The target is the DUF3887 domain-containing protein from Bryocella elongata.

Target sequence: MRSHSSRWASACLLPLLFATSAVRAQASHSQSQAQTQTAPVPVAAPSKDDLPANVLAGMDALRSDGPDDAVKFWVKGSVLESSKDALTQANNLRDIQGTFGRFQYFDLIRLQDLSSRVRVAYMVMNYERGPLFARFVLYHATPGWVPVSFQFDTDDTKILPLSQQ

Starting minibinder sequence: DDDDGEFTEKDEFLYRQFRDLLRAAEDSGVEGVDEIAYYEAFQTVRRAFRRKGLSREEALDLLRRMFEALARGDEEELEALEEEAA

A model of the two together, with the target as the first chain:
């Protein structure tokens, strides 16, 4: 069927172009898409609210203060607090800041339960000039979820899960 | 949701105040300063600051009162302040 023929006949009874169209001010009401409010929504991405407060505190500190302050928040209350690895990570982040500029914000890519007490957070840390990939291993200790490991690399294949490579 | 995590000028102002207050608590010899609990108080005030249209002075006052309650271990006052911020 040519889409033409039916529309012409139904819309206009007449070329009697009388100026009655002004009476149709109410016909100027455009369609409403109320039904579209129920459109399917994609499965929600993991929420940053599911991360421990010390991870979030460290991200705010990284943006506003610097790598040393960030690492202090990340290790607080965990076995990492007495670890030399914290200093190494602060140095790594300082090197990244020199190359990529300032940290701006992160995106949470995936929050994966490996067991009832072990969870891994994968994220992209967005800097002015480049992305840094990050992996935090979280453990459900007595006071709650705390980081027990974190790693950073510009090479996504070293950080992201193998299924995404 | 409006709590999407973009760091606004209001957020930066309040974050600076939070860090200054935390440093003052540490410098005054408050024992057992729990930086994470103080950060959680900051987040509570941050959300109120954005949602309720608080002035900078009102937000800072609320933050100071939460810090004082935390320093005293006054859980009842802290609960009341969290309701005020909600």

Every structure and effect on binding described here is a computed prediction, presumably a reasonable guess, and none is measured.

Problem. With the starting binder as the baseline, what follows from E12M in helix 1 and E35D in helix 2?

Solution. The modelled interaction gets much weaker. In the baseline, E12 hydrogen-bonds to target S64, and E35 forms a salt bridge with target K76. Methionine is a poor hydrogen-bond partner and aspartate has less reach, but the variant has no reliable placement in which to check either effect. The baseline stays.

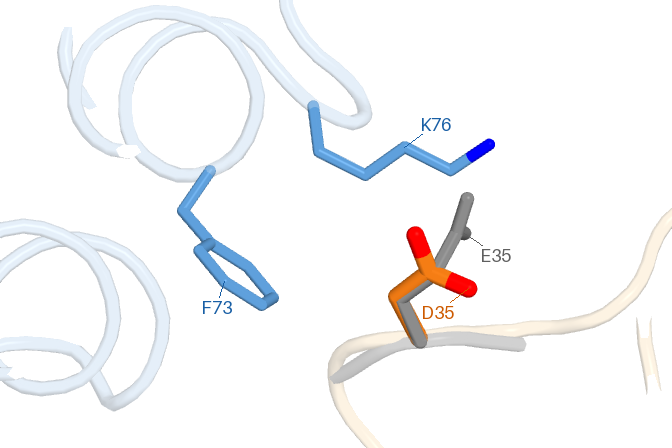
E35D overlaid on the baseline pose near target F73 and K76, with the old side chain gray, the new one orange and target residues blue. In every panel, a dashed line is a polar contact in that particular model; a bond that most other predictions lack is treated as absent in the text.

Problem. How does the binder fare with Y15R in helix 1 and Y39K in helix 2?

Solution. The pair is computed to be highly unfavorable and is dropped. Y15 lies against target D60, S64 and D65, hydrogen-bonding to D65, while Y39 covers target L56, A57 and D60, hydrogen-bonding to D60. The variant's position is uncertain, which suggests that positive charge cannot simply replace these rings, even beside aspartates.

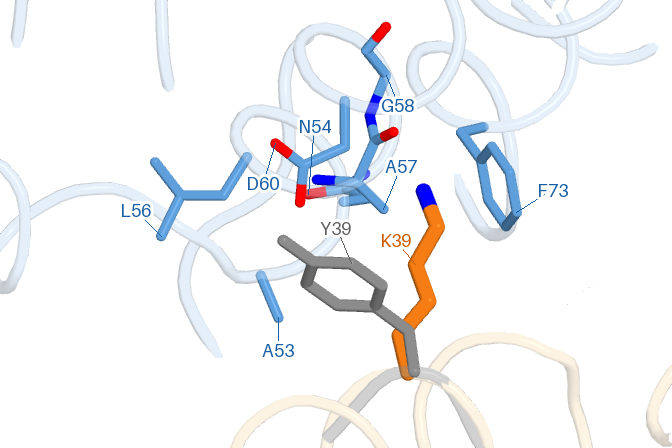
Y39K overlaid on the baseline pose, with target L56, A57 and D60.

Problem. What do R19L in helix 1 and E40D in helix 2 do?

Solution. They are predicted to destabilize the complex severely. Binder R19 forms salt bridges with target D65 and D69 and rests against target F73; E40 touches target A53. Leucine cannot pair with acids, a plausible cause, though the shortening at 40 may contribute. No dependable pose emerges, and neither change is kept.

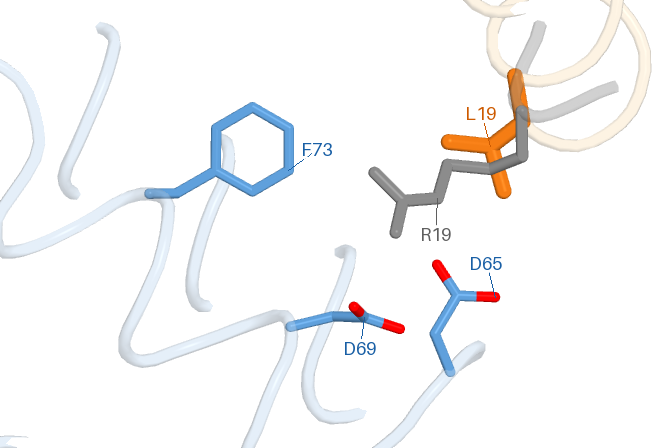
R19L with target D65, D69 and F73.

Problem. Suppose binder helix 1 takes R16N and F18L. What happens?

Solution. The predicted effect is strongly negative, so the baseline stands. R16 hydrogen-bonds to the backbone of target S64 and pairs with target D65, while F18 meets target F73. Asparagine is short and neutral, and leucine has no ring. Either loss could explain why the variant cannot be placed with confidence.

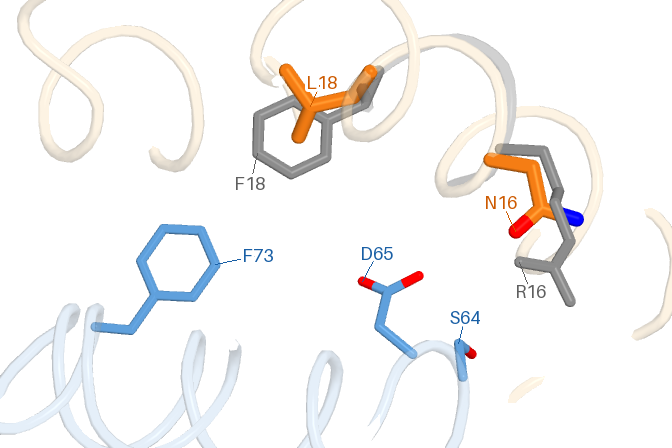
R16N and F18L overlaid on the baseline pose, with target S64, D65 and F73.

Problem. What if the binder combines F18L with E35D?

Solution. This is predicted to be very harmful and is discarded. The original residues contact target F73 and K76, respectively, and the smaller replacements yield no trustworthy pose. Each has so far appeared only with another change, so their effects cannot be separated.

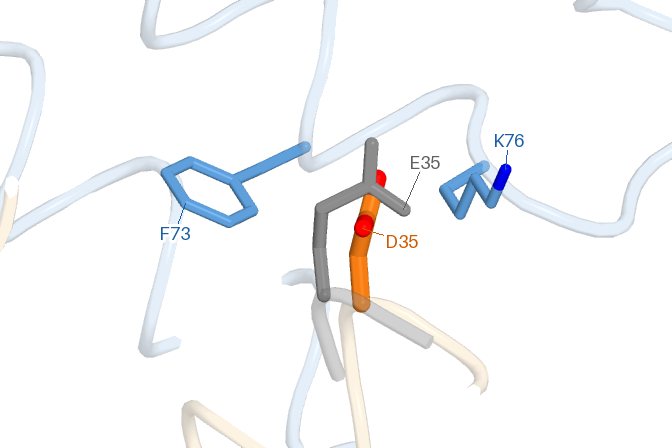
E35D overlaid on the baseline pose beside target F73 and K76.

Problem. What comes of Y15N in binder helix 1 with I36Y in helix 2?

Solution. The modelled interaction weakens sharply, and the pair is set aside. Asparagine is polar but probably too small to span target D60, S64 and D65 as Y15 does. Tyrosine might also crowd the spot where I36 meets target N54. The pose is too uncertain to tell.

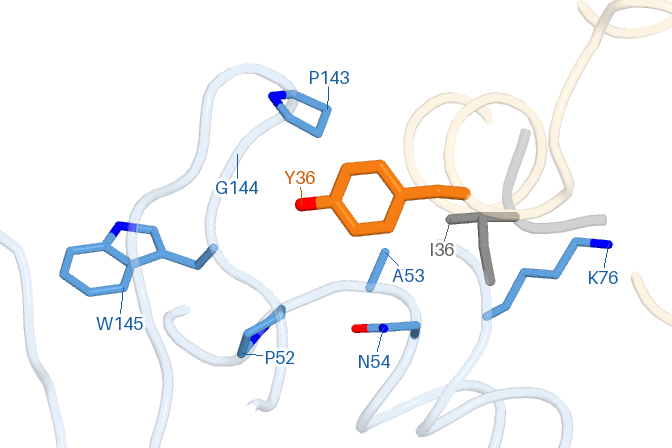
I36Y with target residues including A53, N54 and K76.

Problem. How do R19Y and E35R affect the binder?

Solution. They are computed to be very unfavorable, leaving the baseline in place. Tyrosine might suit target F73, but it lacks the charge that R19 offers target D65 and D69. Arginine at 35 could repel target K76. Both explanations are inferences, as no convincing arrangement is found.

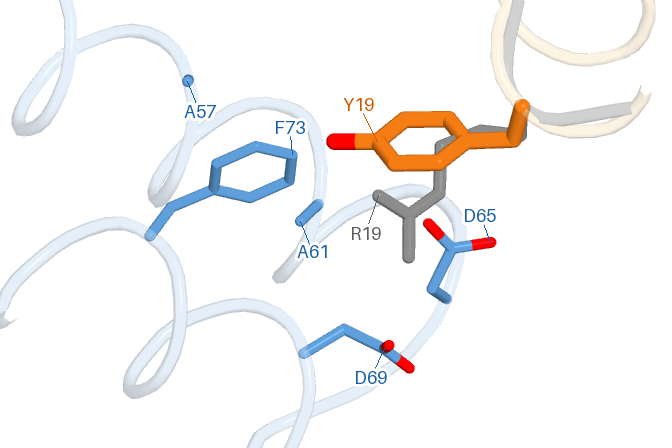
R19Y overlaid on the baseline pose, with target D65, D69 and F73.

Problem. What is the effect of E12Q and R19N, both in binder helix 1?

Solution. A large destabilization of the complex is predicted, and neither is retained. Glutamine could in principle preserve the hydrogen bond from E12 to target S64, whereas asparagine cannot reproduce the salt bridges of R19. Position 19 is thus the likelier cause, although the variant's placement is unresolved.

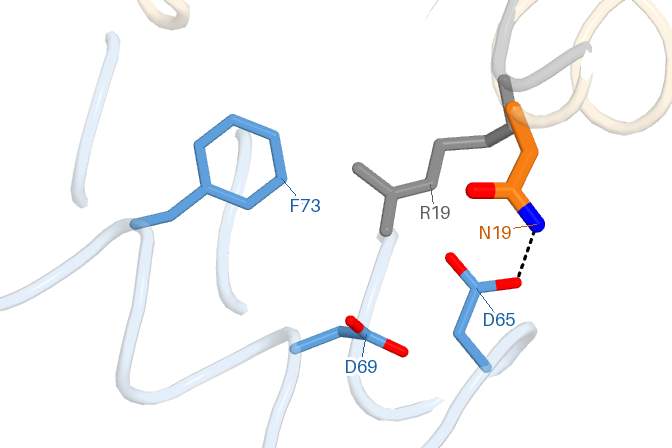
R19N near target D65, D69 and F73.

Problem. Where do F18S in binder helix 1 and R46Y in helix 2 lead?

Solution. The predicted effect is heavily negative, and the baseline holds. Serine removes the ring that meets target F73, while R46 only grazes target D60 to begin with. Lost aromatic contact would fit the F18L variants too, but there is no reliable pose to confirm it.

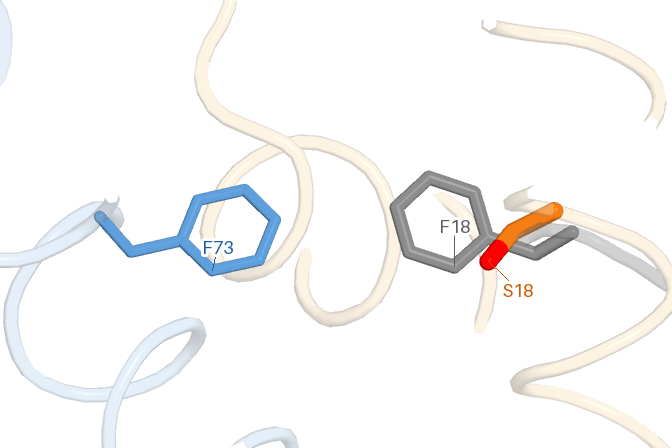
F18S overlaid on the baseline pose next to target F73.

Problem. What results from F7W in the binder's opening loop and E35P in helix 2?

Solution. The pair is predicted to be helpful and becomes the baseline. W7 still lies against target D60 and R63, though without the backbone hydrogen bond F7 makes to R63. P35 keeps contact with target K76 without a salt bridge, and binder I36 gains contact with target A53. A broader ring or a stiffer backbone may account for the gain, and neither is tested alone. The salt bridge to K76 appears dispensable.

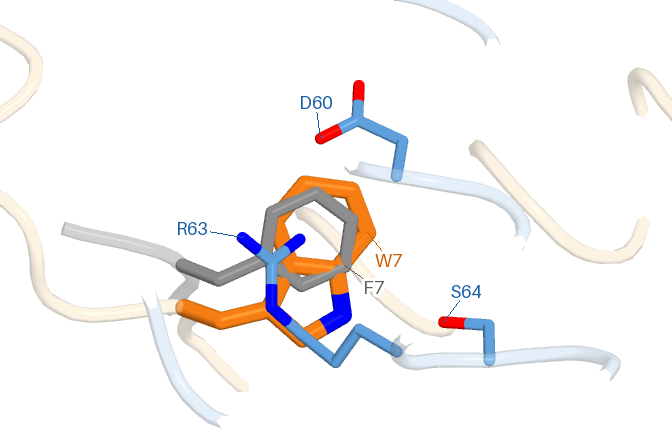
F7W with target D60, R63 and S64.

Problem. How does this baseline respond to A41L in helix 2 and E77R in helix 4?

Solution. The modelled interaction gets stronger, and both changes join the baseline. Neither position has lasting contact with the target before or after, so the contacts do not explain the gain. An effect on the binder's own fold or charge is possible.

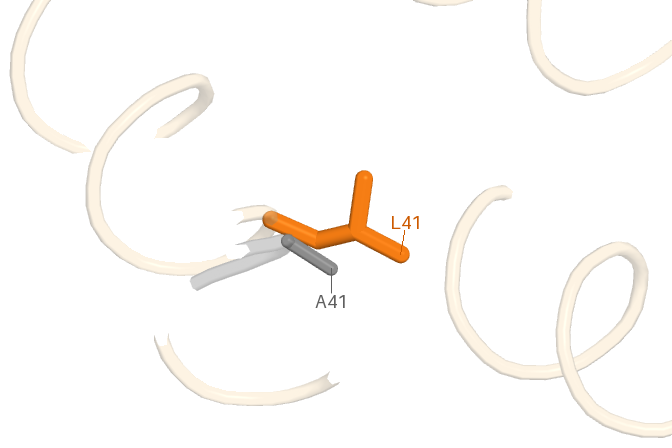
A41L, with no target residue close enough to draw.

Problem. What about D1S at the binder's tip and D20A in helix 1?

Solution. They are predicted to be harmless but bring no gain, and are not adopted. The binder shifts, and S1 brushes target S47 and D49, where D1 has no consistent contact. Position 20 stays off the interface. So light a touch apparently adds little.

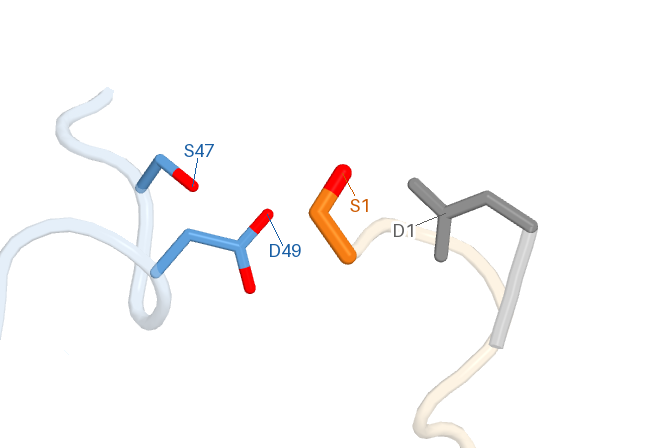
D1S with the old binder overlaid on the new pose, near target S47 and D49.

Problem. What follows from R16K in binder helix 1 and F42L in helix 2?

Solution. The variant is computed to be unfavorable and is dropped. K16 keeps the charge but loses the bonds R16 makes to target S64 and D65. L42 loses a faint contact with target D60, and a new salt bridge from binder R46 to D60 does not make up the difference. Arginine's branched tip probably matters at 16, though F42L may share responsibility.

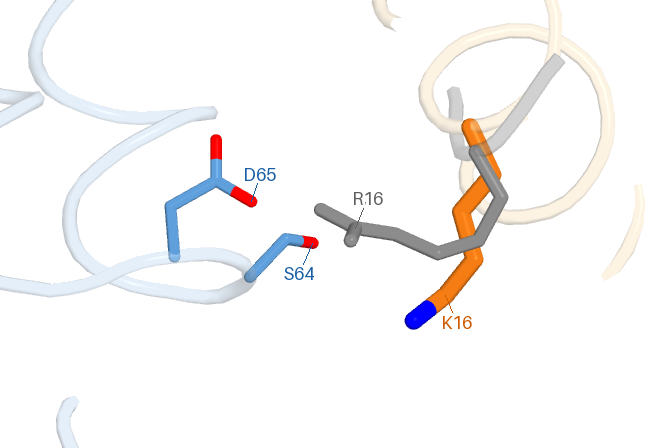
R16K beside target S64 and D65.

Problem. How does the binder do with Q17V in helix 1 and A37K in helix 2?

Solution. The predicted effect is about neutral, so the baseline remains. The pose moves, but neither position engages the target steadily with its old or new side chain, which may explain the tolerance.

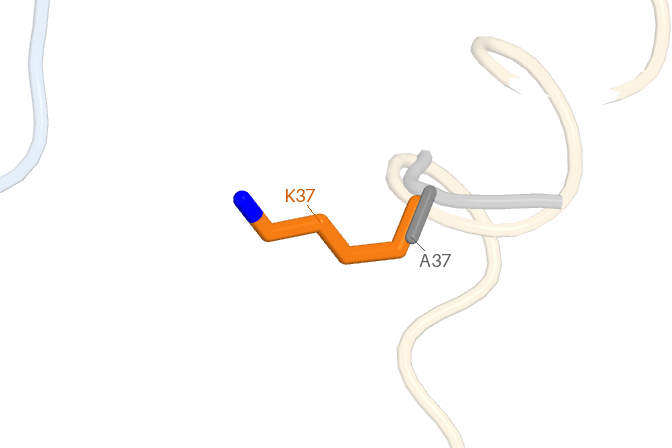
A37K, with no target residue near enough to show.

Problem. What happens with E12P in binder helix 1 and P35A in helix 2?

Solution. The modelled interaction gets far weaker, and both are rejected. P12 only skims target S64, and A35 leaves target K76 for a glancing contact with target F73. As the binder shifts, R16 loses its salt bridge to target D65, and R19 loses target D69 and F73. New salt bridges, from binder R23 to target D69 and binder R46 to target D60, do not compensate. Proline may distort helix 1, but its effect is not isolated.

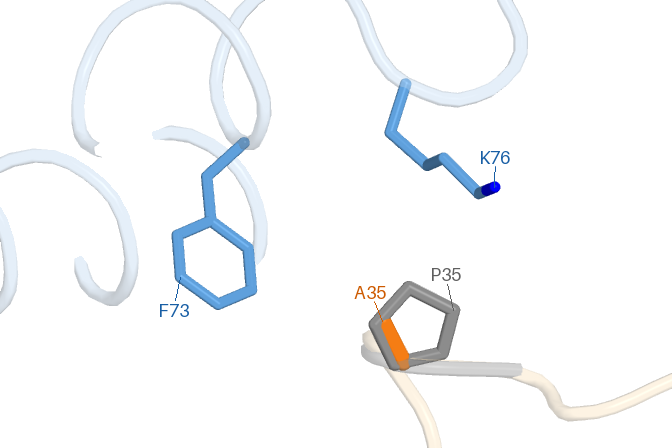
P35A with target F73 and K76.

Problem. What do Y15V and R16M do in binder helix 1?

Solution. They are predicted to be very harmful and are not kept. Both original residues bind target S64 and D65 in the model, and neither nonpolar replacement can supply their polar bonds. That probably explains why no credible pose remains.

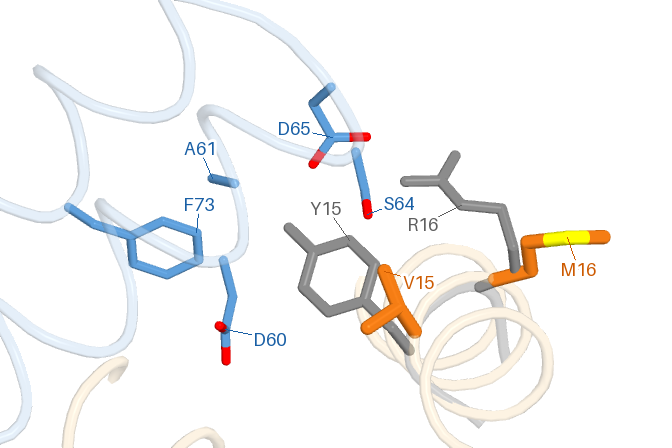
Y15V and R16M overlaid on the baseline pose, with target D60, S64 and D65.

Problem. What if Y15V is paired with L22Y, also in binder helix 1?

Solution. This is predicted to destabilize the complex greatly, and the baseline stays. Valine lacks the ring and hydroxyl that Y15 presents to target D65, while tyrosine may be too bulky where L22 meets target F73. The placement is uncertain, so L22Y cannot be judged separately.

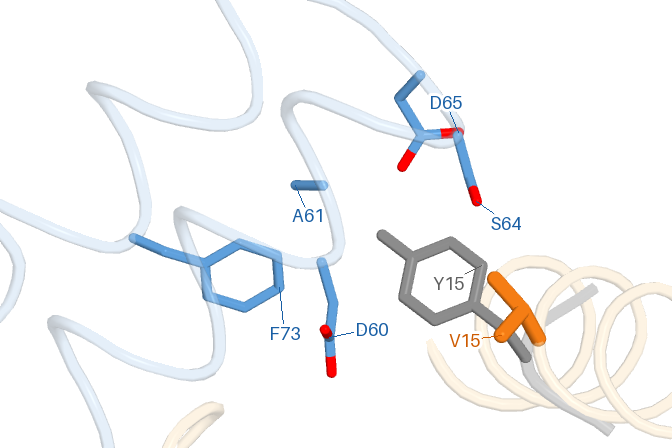
Y15V overlaid on the baseline pose near target D60, S64 and D65.

Problem. How do R19H and E40R affect the binder?

Solution. The predicted effect is strongly negative, and they are discarded. H19 keeps only a faint contact with target D65, losing the salt bridges and target F73. R40 still touches target A53, but the pose shifts and binder I36 loses that residue. As in the other variants at 19, the missing long, positive side chain is a likely cause.

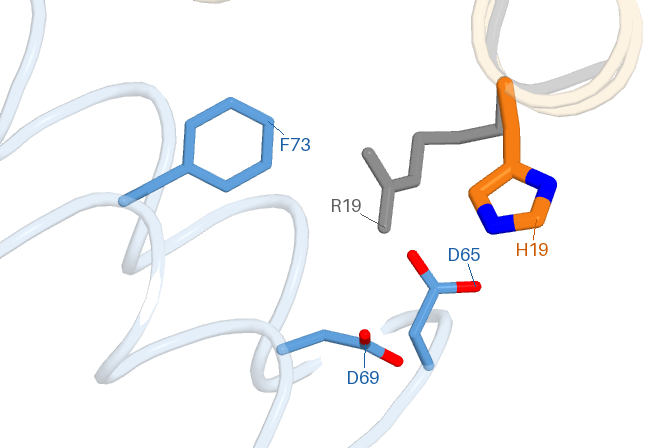
R19H with target D65, D69 and F73.

The best design carries F7W, E35P, A41L and E77R. It is computed to be far more favorable than the start, with a confidently modelled interface.

Final binder sequence: DDDDGEWTEKDEFLYRQFRDLLRAAEDSGVEGVDPIAYYELFQTVRRAFRRKGLSREEALDLLRRMFEALARGDEERLEALEEEAA

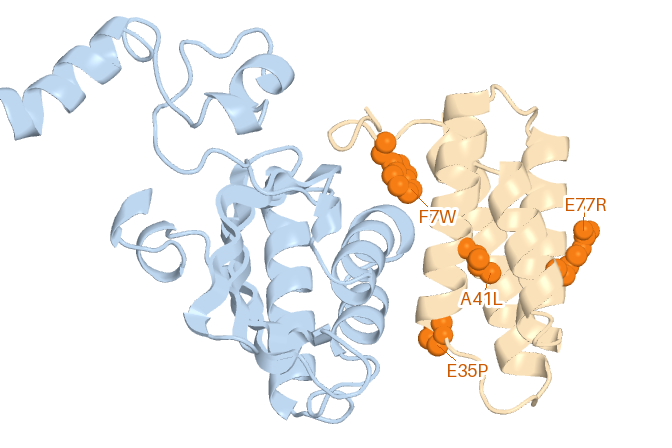
The final complex, with the target pale blue, the binder pale orange and side chains that differ from the start as orange spheres.

The predictions favor binder arginines at 16 and 19, facing target D65 and, for R19, D69. They favor tyrosines at 15 and 39, which combine broad contact with hydrogen bonds to target D65 and D60. Binder F18 and L22 give target F73 hydrophobic partners, and E12 hydrogen-bonds to target S64. Around these, W7 covers target D60 and R63, P35 meets target K76, and I36 and E40 lie against target A53. Binder L41 and R77 accompany a predicted gain without steady target contact.

The predictions argue against replacing R16 or R19, even with lysine at 16, against removing the rings at 15, 18 or 39, and against proline at 12. Because every variant pairs its changes, these preferences are inferences, best supported at 15, 16, 18 and 19, where different replacements all accompany weaker predicted binding.